Mutating a nanobody against the ribonuclease P protein

The target, the protein component of ribonuclease P from Pseudomonadota: MTFSRDHRLLTPADYKAVFDGTTCKASAPLILLLARVNTLSQPRLGLVIAKKHVRRAVDRNRIKRIARESFRHHQDLLGNLDIVILARKGLGDLDNAQLHALYQDMWRRLARSASKRARSLNSGPPSSNA

The starting nanobody: QVQLVESGGGLVQPGGSLRLSCAASGFNLDVRDTYWVRQAPGKGPEWLSHMDFLDDDIKYTDSVKGRFTISRDNAKNTLYLQMNSLKPDDTAVYYCVAINEYLGNEKYWGQGTQVTVSS

Predicted starting complex, target first:
């Protein structure tokens, strides 16, 4: 699978929809993932890796590259979520193996959060219209 | 629909305490930077305190440091300001503000709640 335009949050409006409509999230000391169910047949990824959290451009680029690579390999798990990754201070200090391990853990936690919410919304006959 | 609704304001004597609440709907406060801002009659807005959602950072302006405490209950999606040792100079309309600095500093404001500190 590739990281094409169809798998990216492209516009400020795409990002805003996730922030305003976050339905599930995964949080760890160095990273935050926010997600919203989309109306597509695939997940999409957006990245917020601010200079104040990751000072060096080489580290910001490395973090983004590994995130996209990891996302590409976990698309079946992520279903139809629009996802924003936000870096916290210290993320740039992780090496590549540590980043891959962190992303894998975060995808699994996010998917569990999404599944738990979906079961809650569908837990009775009156909720079928949700 | 995104909404912030403040409550808990009122009339209190000097030295007294109040706790302000700000209930959010249509979004989660724990994914926004949140602030308390006040505006006294004839003065510009004073940004009192903020709580950074991403860095878990809390800051206060000098005029309220040690007397006011910002906090958030994520389960209730509510921001609080505990105000102790109130002075007449604290008389103002108090606003809850949510900002997303990662989306061009988009701001949501509450309607305000009046706090009056008088004998």
């Amino acid at each position: 699978m590739t990281f094409s335009r169809d798998h990216r949050l492209l516009t400020p409006a795409d990002y805003k929809a996730v922030f305003d409509g976050t339905t599930c999230k995964a949080s760890a000391p160095l990273i935050l993932l926010l997600a919203r169910v989309n109306t597509l047949s695939q997940p999409r990824l957006g990245l917020v890796i601010a200079k104040k959290h990751v000072r060096r451009a080489v580290d910001r680029n490395r973090i983004k590259r590994i995130a996209r690579e990891s996302f590409r390999h976990h698309q079946d798990l992520l279903g139809n979520l629009d996802i924003v990754i936000l870096a916290r201070k210290g993320l740039g200090d992780l090496d590549n193996a540590q980043l891959h391990a962190l992303y894998q853990d975060m995808w699994r936690r996010l998917a569990r959060s999404a599944s738990k919410r979906a079961r809650s919304l569908n837990s009775g006959p009156p909720s079928s219209n949700a | 629909q995104v909404q912030l609704v403040e409550s808990g304001g009122g009339l209190v004597q000097p030295g007294g305490s109040l706790r302000l609440s700000c209930a959010a709907s249509g979004f989660n406060l724990d994914v926004r930077d949140t602030y308390w801002v006040r505006q006294a009659p004839g003065k510009g807005p004073e940004w009192l305190s903020h709580m950074d959602f991403l860095d878990d950072d809390i800051k206060y302006t000098d005029s309220v440091k040690g007397r006011f405490t910002i906090s958030r209950d994520n389960a209730k999606n509510t921001l609080y300001l505990q105000m102790n040792s109130l002075k007449p100079d604290d008389t103002a309309v108090y606003y809850c503000v949510a900002i997303n600095e990662y989306l061009g500093n988009e701001k949501y404001w509450g309607q305000g709640t009046q706090v009056t500190v008088s004998s």

The site combined a hydrophobic patch on the target (Phe19, Leu32, Leu34, Val48 and Leu86) with polar and charged residues, including Lys16, Asp20, Lys25, Lys52, His53 and Arg88. All three CDR loops of the nanobody, numbered here sequentially along the chain, reached it. Every structure and binding outcome below was a prediction drawn from a modeled interface, not a measurement. Each mutant was compared with its parent, the best design up to that point.

The first mutation was L54S in CDR2. Leu54 lay against the target's Leu32, His53, Leu86 and Arg88, and its backbone hydrogen-bonded to Arg88. The mutant was predicted to bind far more weakly. It could not be placed reliably on the target, probably because a small, polar serine cannot fill the space that leucine occupied.

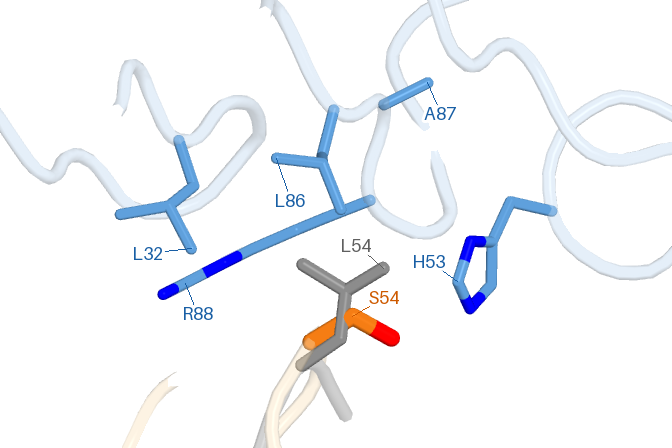
L54S near the target's Leu32, His53, Leu86 and Arg88, with the old side chain gray, the new one orange and target residues blue. The close-ups each come from a single predicted structure, whose polar contacts are dashed; the text goes by what most predictions agree on, which may be fewer bonds.

V31T changed a CDR1 valine that rested on the target's Leu34. This mutant was predicted to bind more tightly and became the parent. Thr31 kept the Leu34 contact, packed against the target's Phe19 and hydrogen-bonded to its backbone. The binder's Phe53 also gained contact with Phe19 and Leu86, while its Asn100 mostly lost touch with Phe19. Threonine has nearly the shape of valine, so it likely added a hydrogen bond without sacrificing fit.

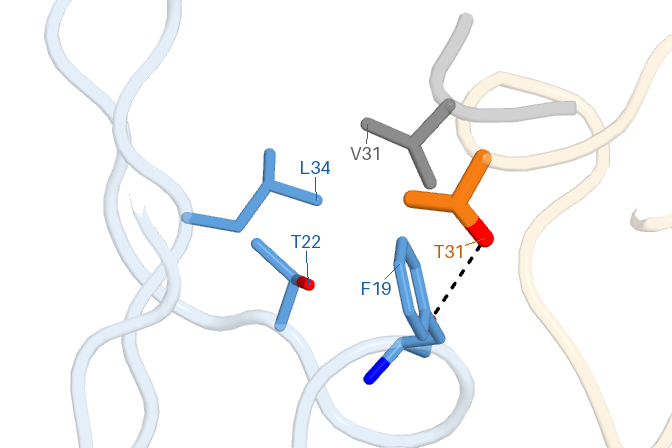
V31T with the target's Phe19, Thr22 and Leu34.

In CDR3, N100H replaced the asparagine that now only grazed the target's Phe19. Predicted binding was much weaker. No dependable model of the complex emerged, and so faint an original contact did not explain the loss.

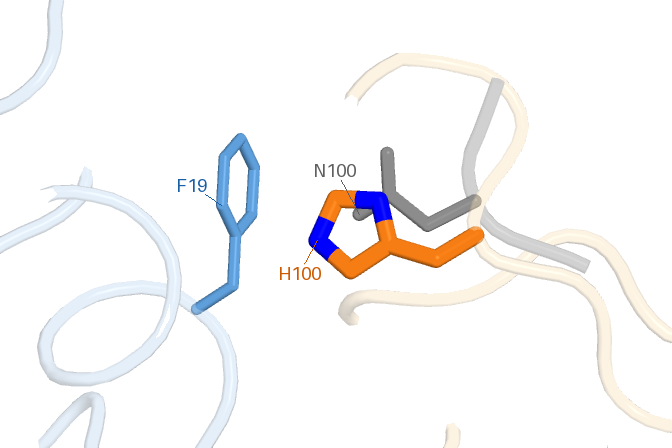
N100H beside the target's Phe19.

N100V put a small, branched hydrophobic residue at the same position by the target's Phe19. It too was predicted to bind far more weakly, and its placement was uncertain. The large size of histidine therefore seemed an incomplete explanation.

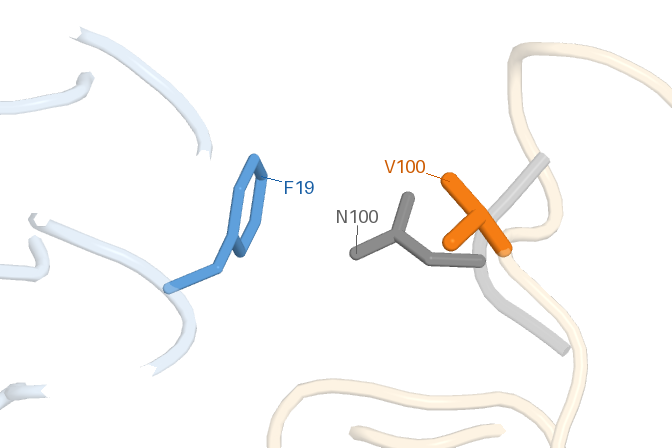
N100V laid onto the parent's pose, beside the target's Phe19.

N100M exchanged that lightly touching asparagine for a long, flexible side chain. Again the prediction was for much weaker binding. Met100 did pack on the target's Phe19, and the binder's Asp33 and Asp52 gained salt bridges to Lys52, but Thr31 lost its hydrogen bond and Phe53 its contact with Phe19. Together, these substitutions suggested that Asn100 helped shape the loop or position its neighbors.

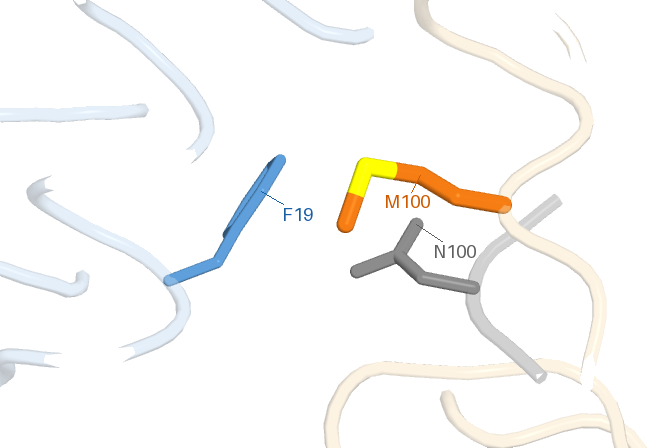
N100M beside the target's Phe19.

E106K reversed the charge of a CDR3 glutamate that formed a salt bridge with the target's Lys16. The mutant was predicted to bind far more weakly. Lys106 made no lasting contact, and the binder's Tyr108 lost its hydrogen bond to Lys16. Repulsion between the lysines was a plausible cause.

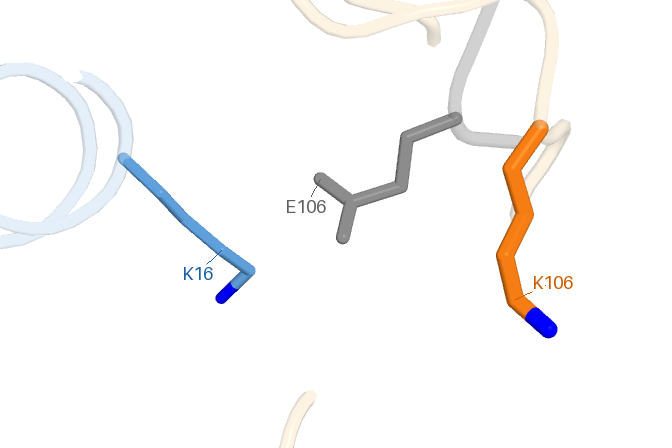
E106K with the target's Lys16.

F53P removed a CDR2 aromatic ring that sat against the target's Phe19 and Leu86. Much weaker binding was predicted, with no trustworthy arrangement of the complex. Proline probably could not cover the hydrophobic patch as the ring had, and it may also have distorted the loop.

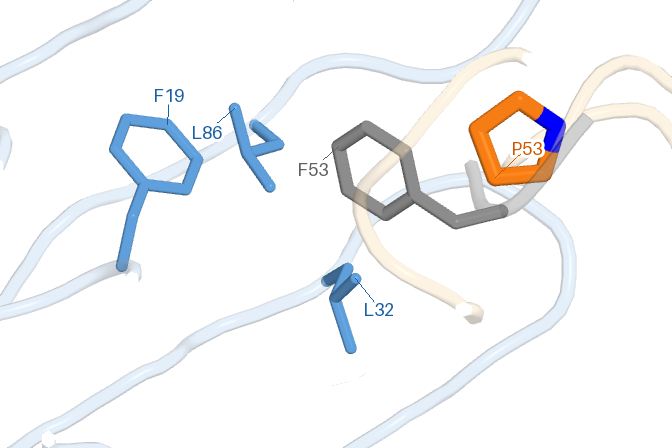
F53P with the target's Phe19, Leu32 and Leu86.

D55P, also in CDR2, replaced an aspartate that touched and hydrogen-bonded to the target's His53. This mutant was likewise predicted to bind far more weakly and had no reliable pose. Proline's side chain cannot make that bond, and its restricted backbone may not have suited the loop.

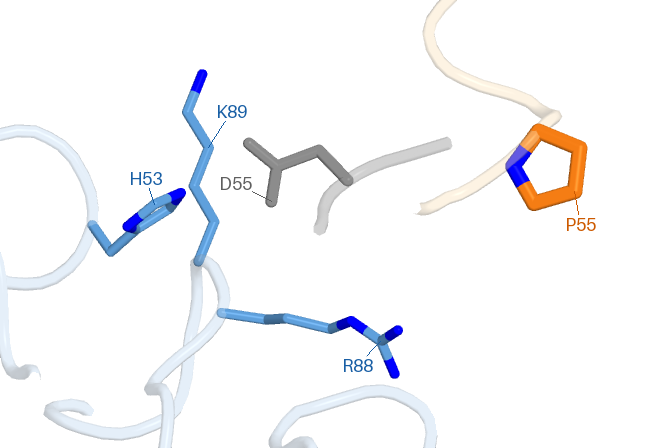
D55P laid onto the parent's pose, near the target's His53, Arg88 and Lys89.

D30E lengthened a CDR1 acid that was paired with the target's Lys25. Predicted binding stayed about the same, and the parent was retained. Glu30 formed the same salt bridge, presumably because the flexible lysine could meet either acid.

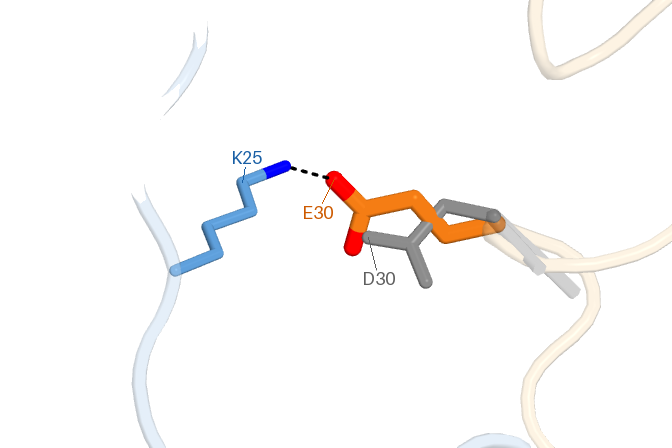
D30E with the target's Lys25.

D55Y put a large aromatic residue in place of the aspartate that bonded to the target's His53. The mutant was predicted to bind more tightly, so it became the parent, carrying both V31T and D55Y. Tyr55 preserved the hydrogen bond and packing with His53, leaned on Arg88 and hydrogen-bonded to the backbone of Lys89. Elsewhere, the binder's Tyr102 gained contact with Phe19, and its Leu54 lost contact with His53. Tyrosine likely suited this edge of the site because it offered a broad packing surface along with a polar tip.

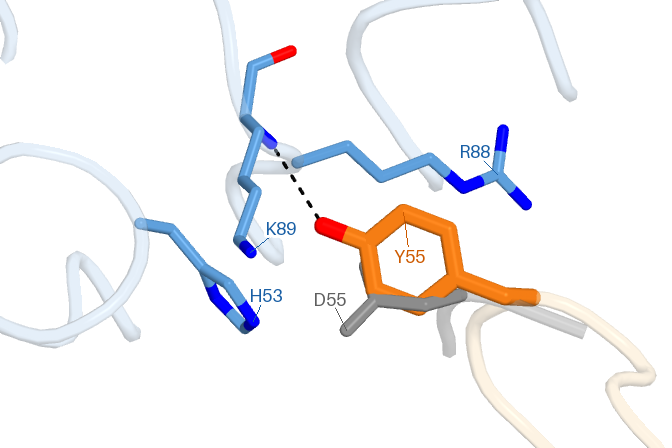
D55Y with the target's His53, Arg88 and Lys89.

Y55Q exchanged that tyrosine, with its contacts to the target's His53, Arg88 and Lys89, for glutamine. Binding was predicted to be far weaker, and the mutant could not be positioned with confidence. Glutamine can form hydrogen bonds but lacks the ring. Since aspartate had been workable here, the geometry of the polar group probably mattered too.

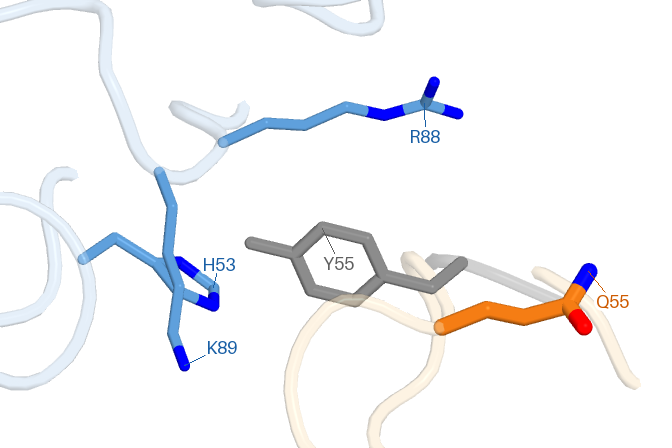
Y55Q with the target's His53, Arg88 and Lys89.

T34L altered a CDR1 threonine that had no persistent contact with the target. The mutant was predicted to bind about as tightly as the parent and was not kept. The new leucine also stayed out of contact, so its extra hydrophobic surface apparently had nothing on the target to meet.

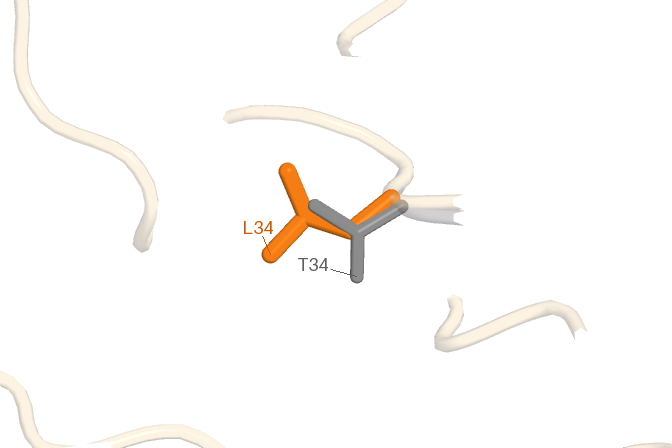
T34L, with no target residue close enough to be drawn.

N28T changed a CDR1 asparagine that hydrogen-bonded to the backbone of the target's Thr22. There was little change in predicted binding, and the parent stood. Thr28 only brushed the target's Phe19, Asp20 and Thr22, which suggested that the original bond had contributed little.

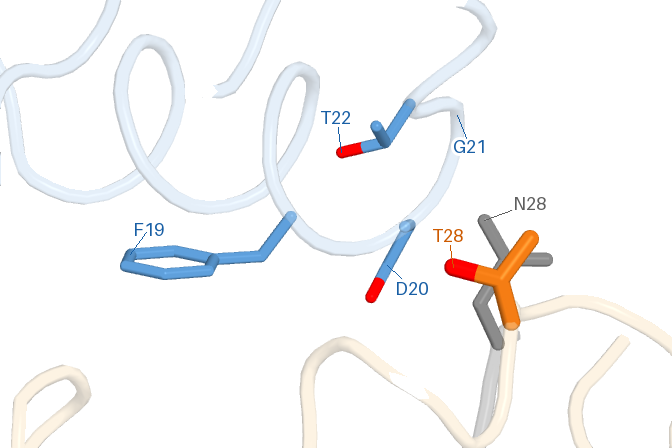
N28T with the target's Phe19, Asp20, Gly21 and Thr22.

T31L replaced the threonine that packed on the target's Phe19 and Leu34 and bonded to the Phe19 backbone. This mutant was predicted to bind more weakly. Leu31 kept both packing contacts but could not make the hydrogen bond. The binder's Asn28 also lost its bond to Thr22, and its Tyr102 traded Phe19 for His53. With both valine and leucine ranking below threonine, the hydroxyl was the likely advantage.

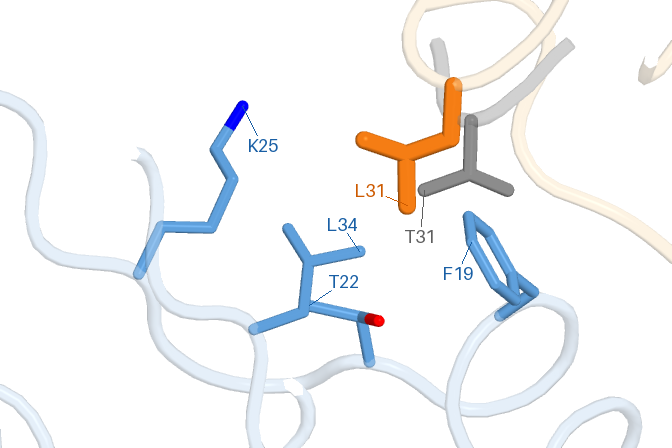
T31L with the target's Phe19, Thr22, Lys25 and Leu34.

F53H substituted a smaller, more polar ring for the binder's Phe53, which in this parent contacted the target's Phe19, Leu32 and Leu86. The prediction was for far weaker binding, without a credible pose. As with proline, the likely problem was poorer coverage of the hydrophobic patch, and burying histidine's nitrogens may have added a cost.

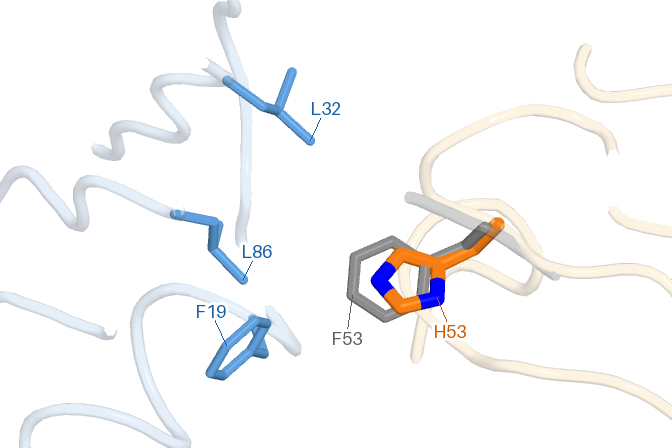
F53H laid onto the parent's pose, with the target's Phe19, Leu32 and Leu86.

D30E was then made in the parent containing Tyr55, where Asp30 still paired with the target's Lys25. Once more, predicted binding was essentially unchanged, and the mutation was left out. Glu30 held the salt bridge and also packed against Lys25, while the binder's Asn28 exchanged its Thr22 bond for contact with Asp20. The length of the acid seemed unimportant.

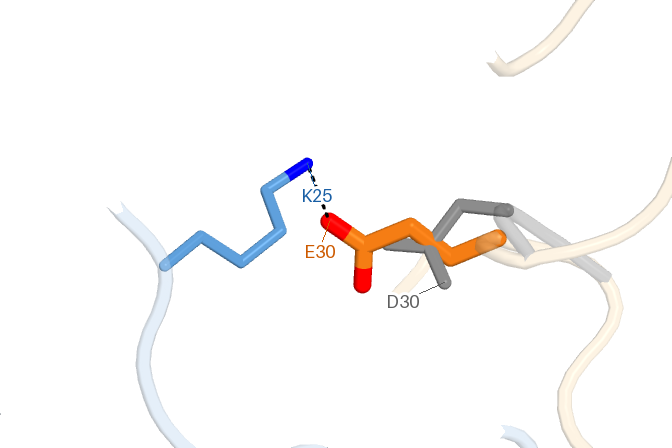
D30E in the Tyr55 parent, with the target's Lys25.

E106N neutralized the glutamate that paired with the target's Lys16. The mutant was predicted to bind about as well as the parent, which stayed in place. Asn106 made no stable contact, and the binder's Asn28 gained a backbone hydrogen bond with Asp20. The salt bridge thus appeared dispensable, implying that E106K had suffered mainly from its added positive charge.

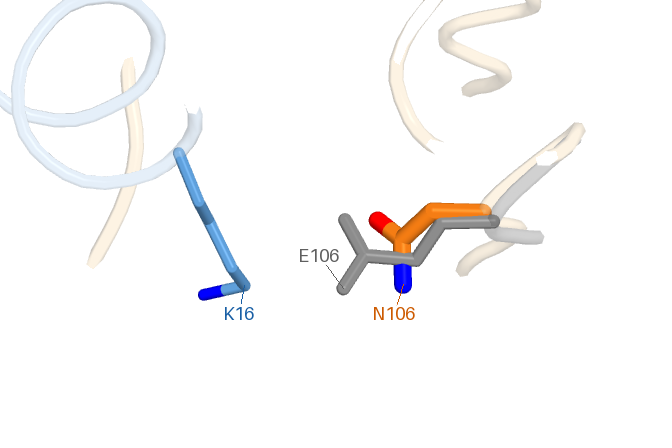
E106N with the target's Lys16.

Y102K replaced a CDR3 tyrosine that lay against the target's Phe19, Val48 and Leu86. Far weaker binding was predicted. Lys102 still touched Phe19 and Val48 and reached Tyr15, but it lost Leu86. A slender, charged chain was probably a poor substitute for a ring on this hydrophobic surface.

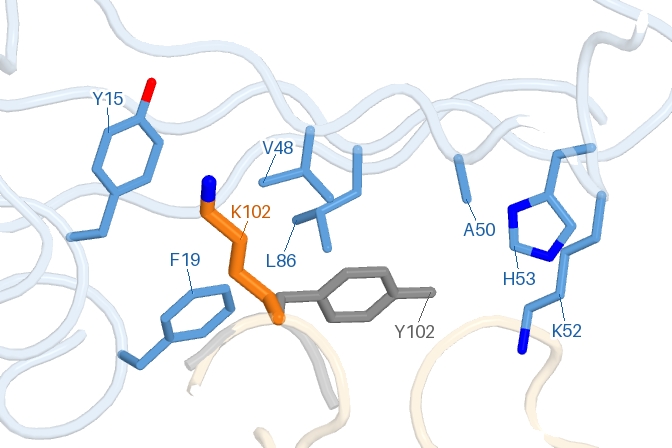
Y102K with the target's Tyr15, Phe19, Val48, Lys52, His53 and Leu86.

The best design overall carried V31T and D55Y: QVQLVESGGGLVQPGGSLRLSCAASGFNLDTRDTYWVRQAPGKGPEWLSHMDFLYDDIKYTDSVKGRFTISRDNAKNTLYLQMNSLKPDDTAVYYCVAINEYLGNEKYWGQGTQVTVSS

It was predicted to bind far more tightly than the starting nanobody, although confidence in its modeled interface was only moderate.

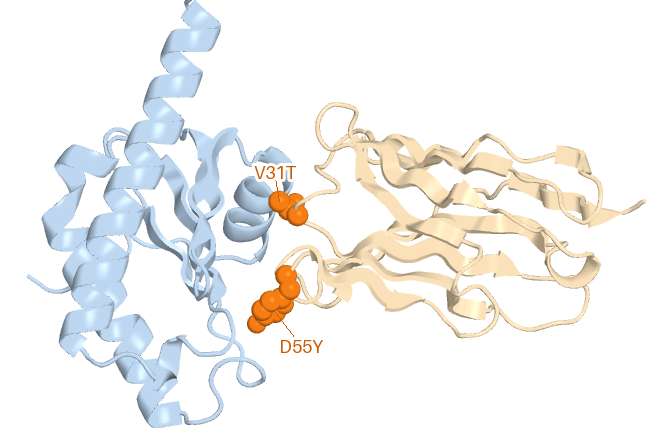
The final complex, with the target pale blue, the binder pale orange and the side chains changed by V31T and D55Y as orange spheres.

For this target, the predictions favored covering the patch of Phe19, Leu32, Val48 and Leu86 with large hydrophobic or aromatic side chains, supplied by the binder's Phe53, Leu54 and Tyr102. Around that core, they favored residues that both packed and hydrogen-bonded: Thr31 at the target's Phe19, and Tyr55 at its His53, Arg88 and Lys89. Asn100 was best left alone despite its minimal contact, whereas binder positions 28, 30 and 34 tolerated the substitutions tried. The changes to avoid were small, polar or charged replacements in the core, proline at binder positions 53 and 55, and a positive charge facing the target's Lys16.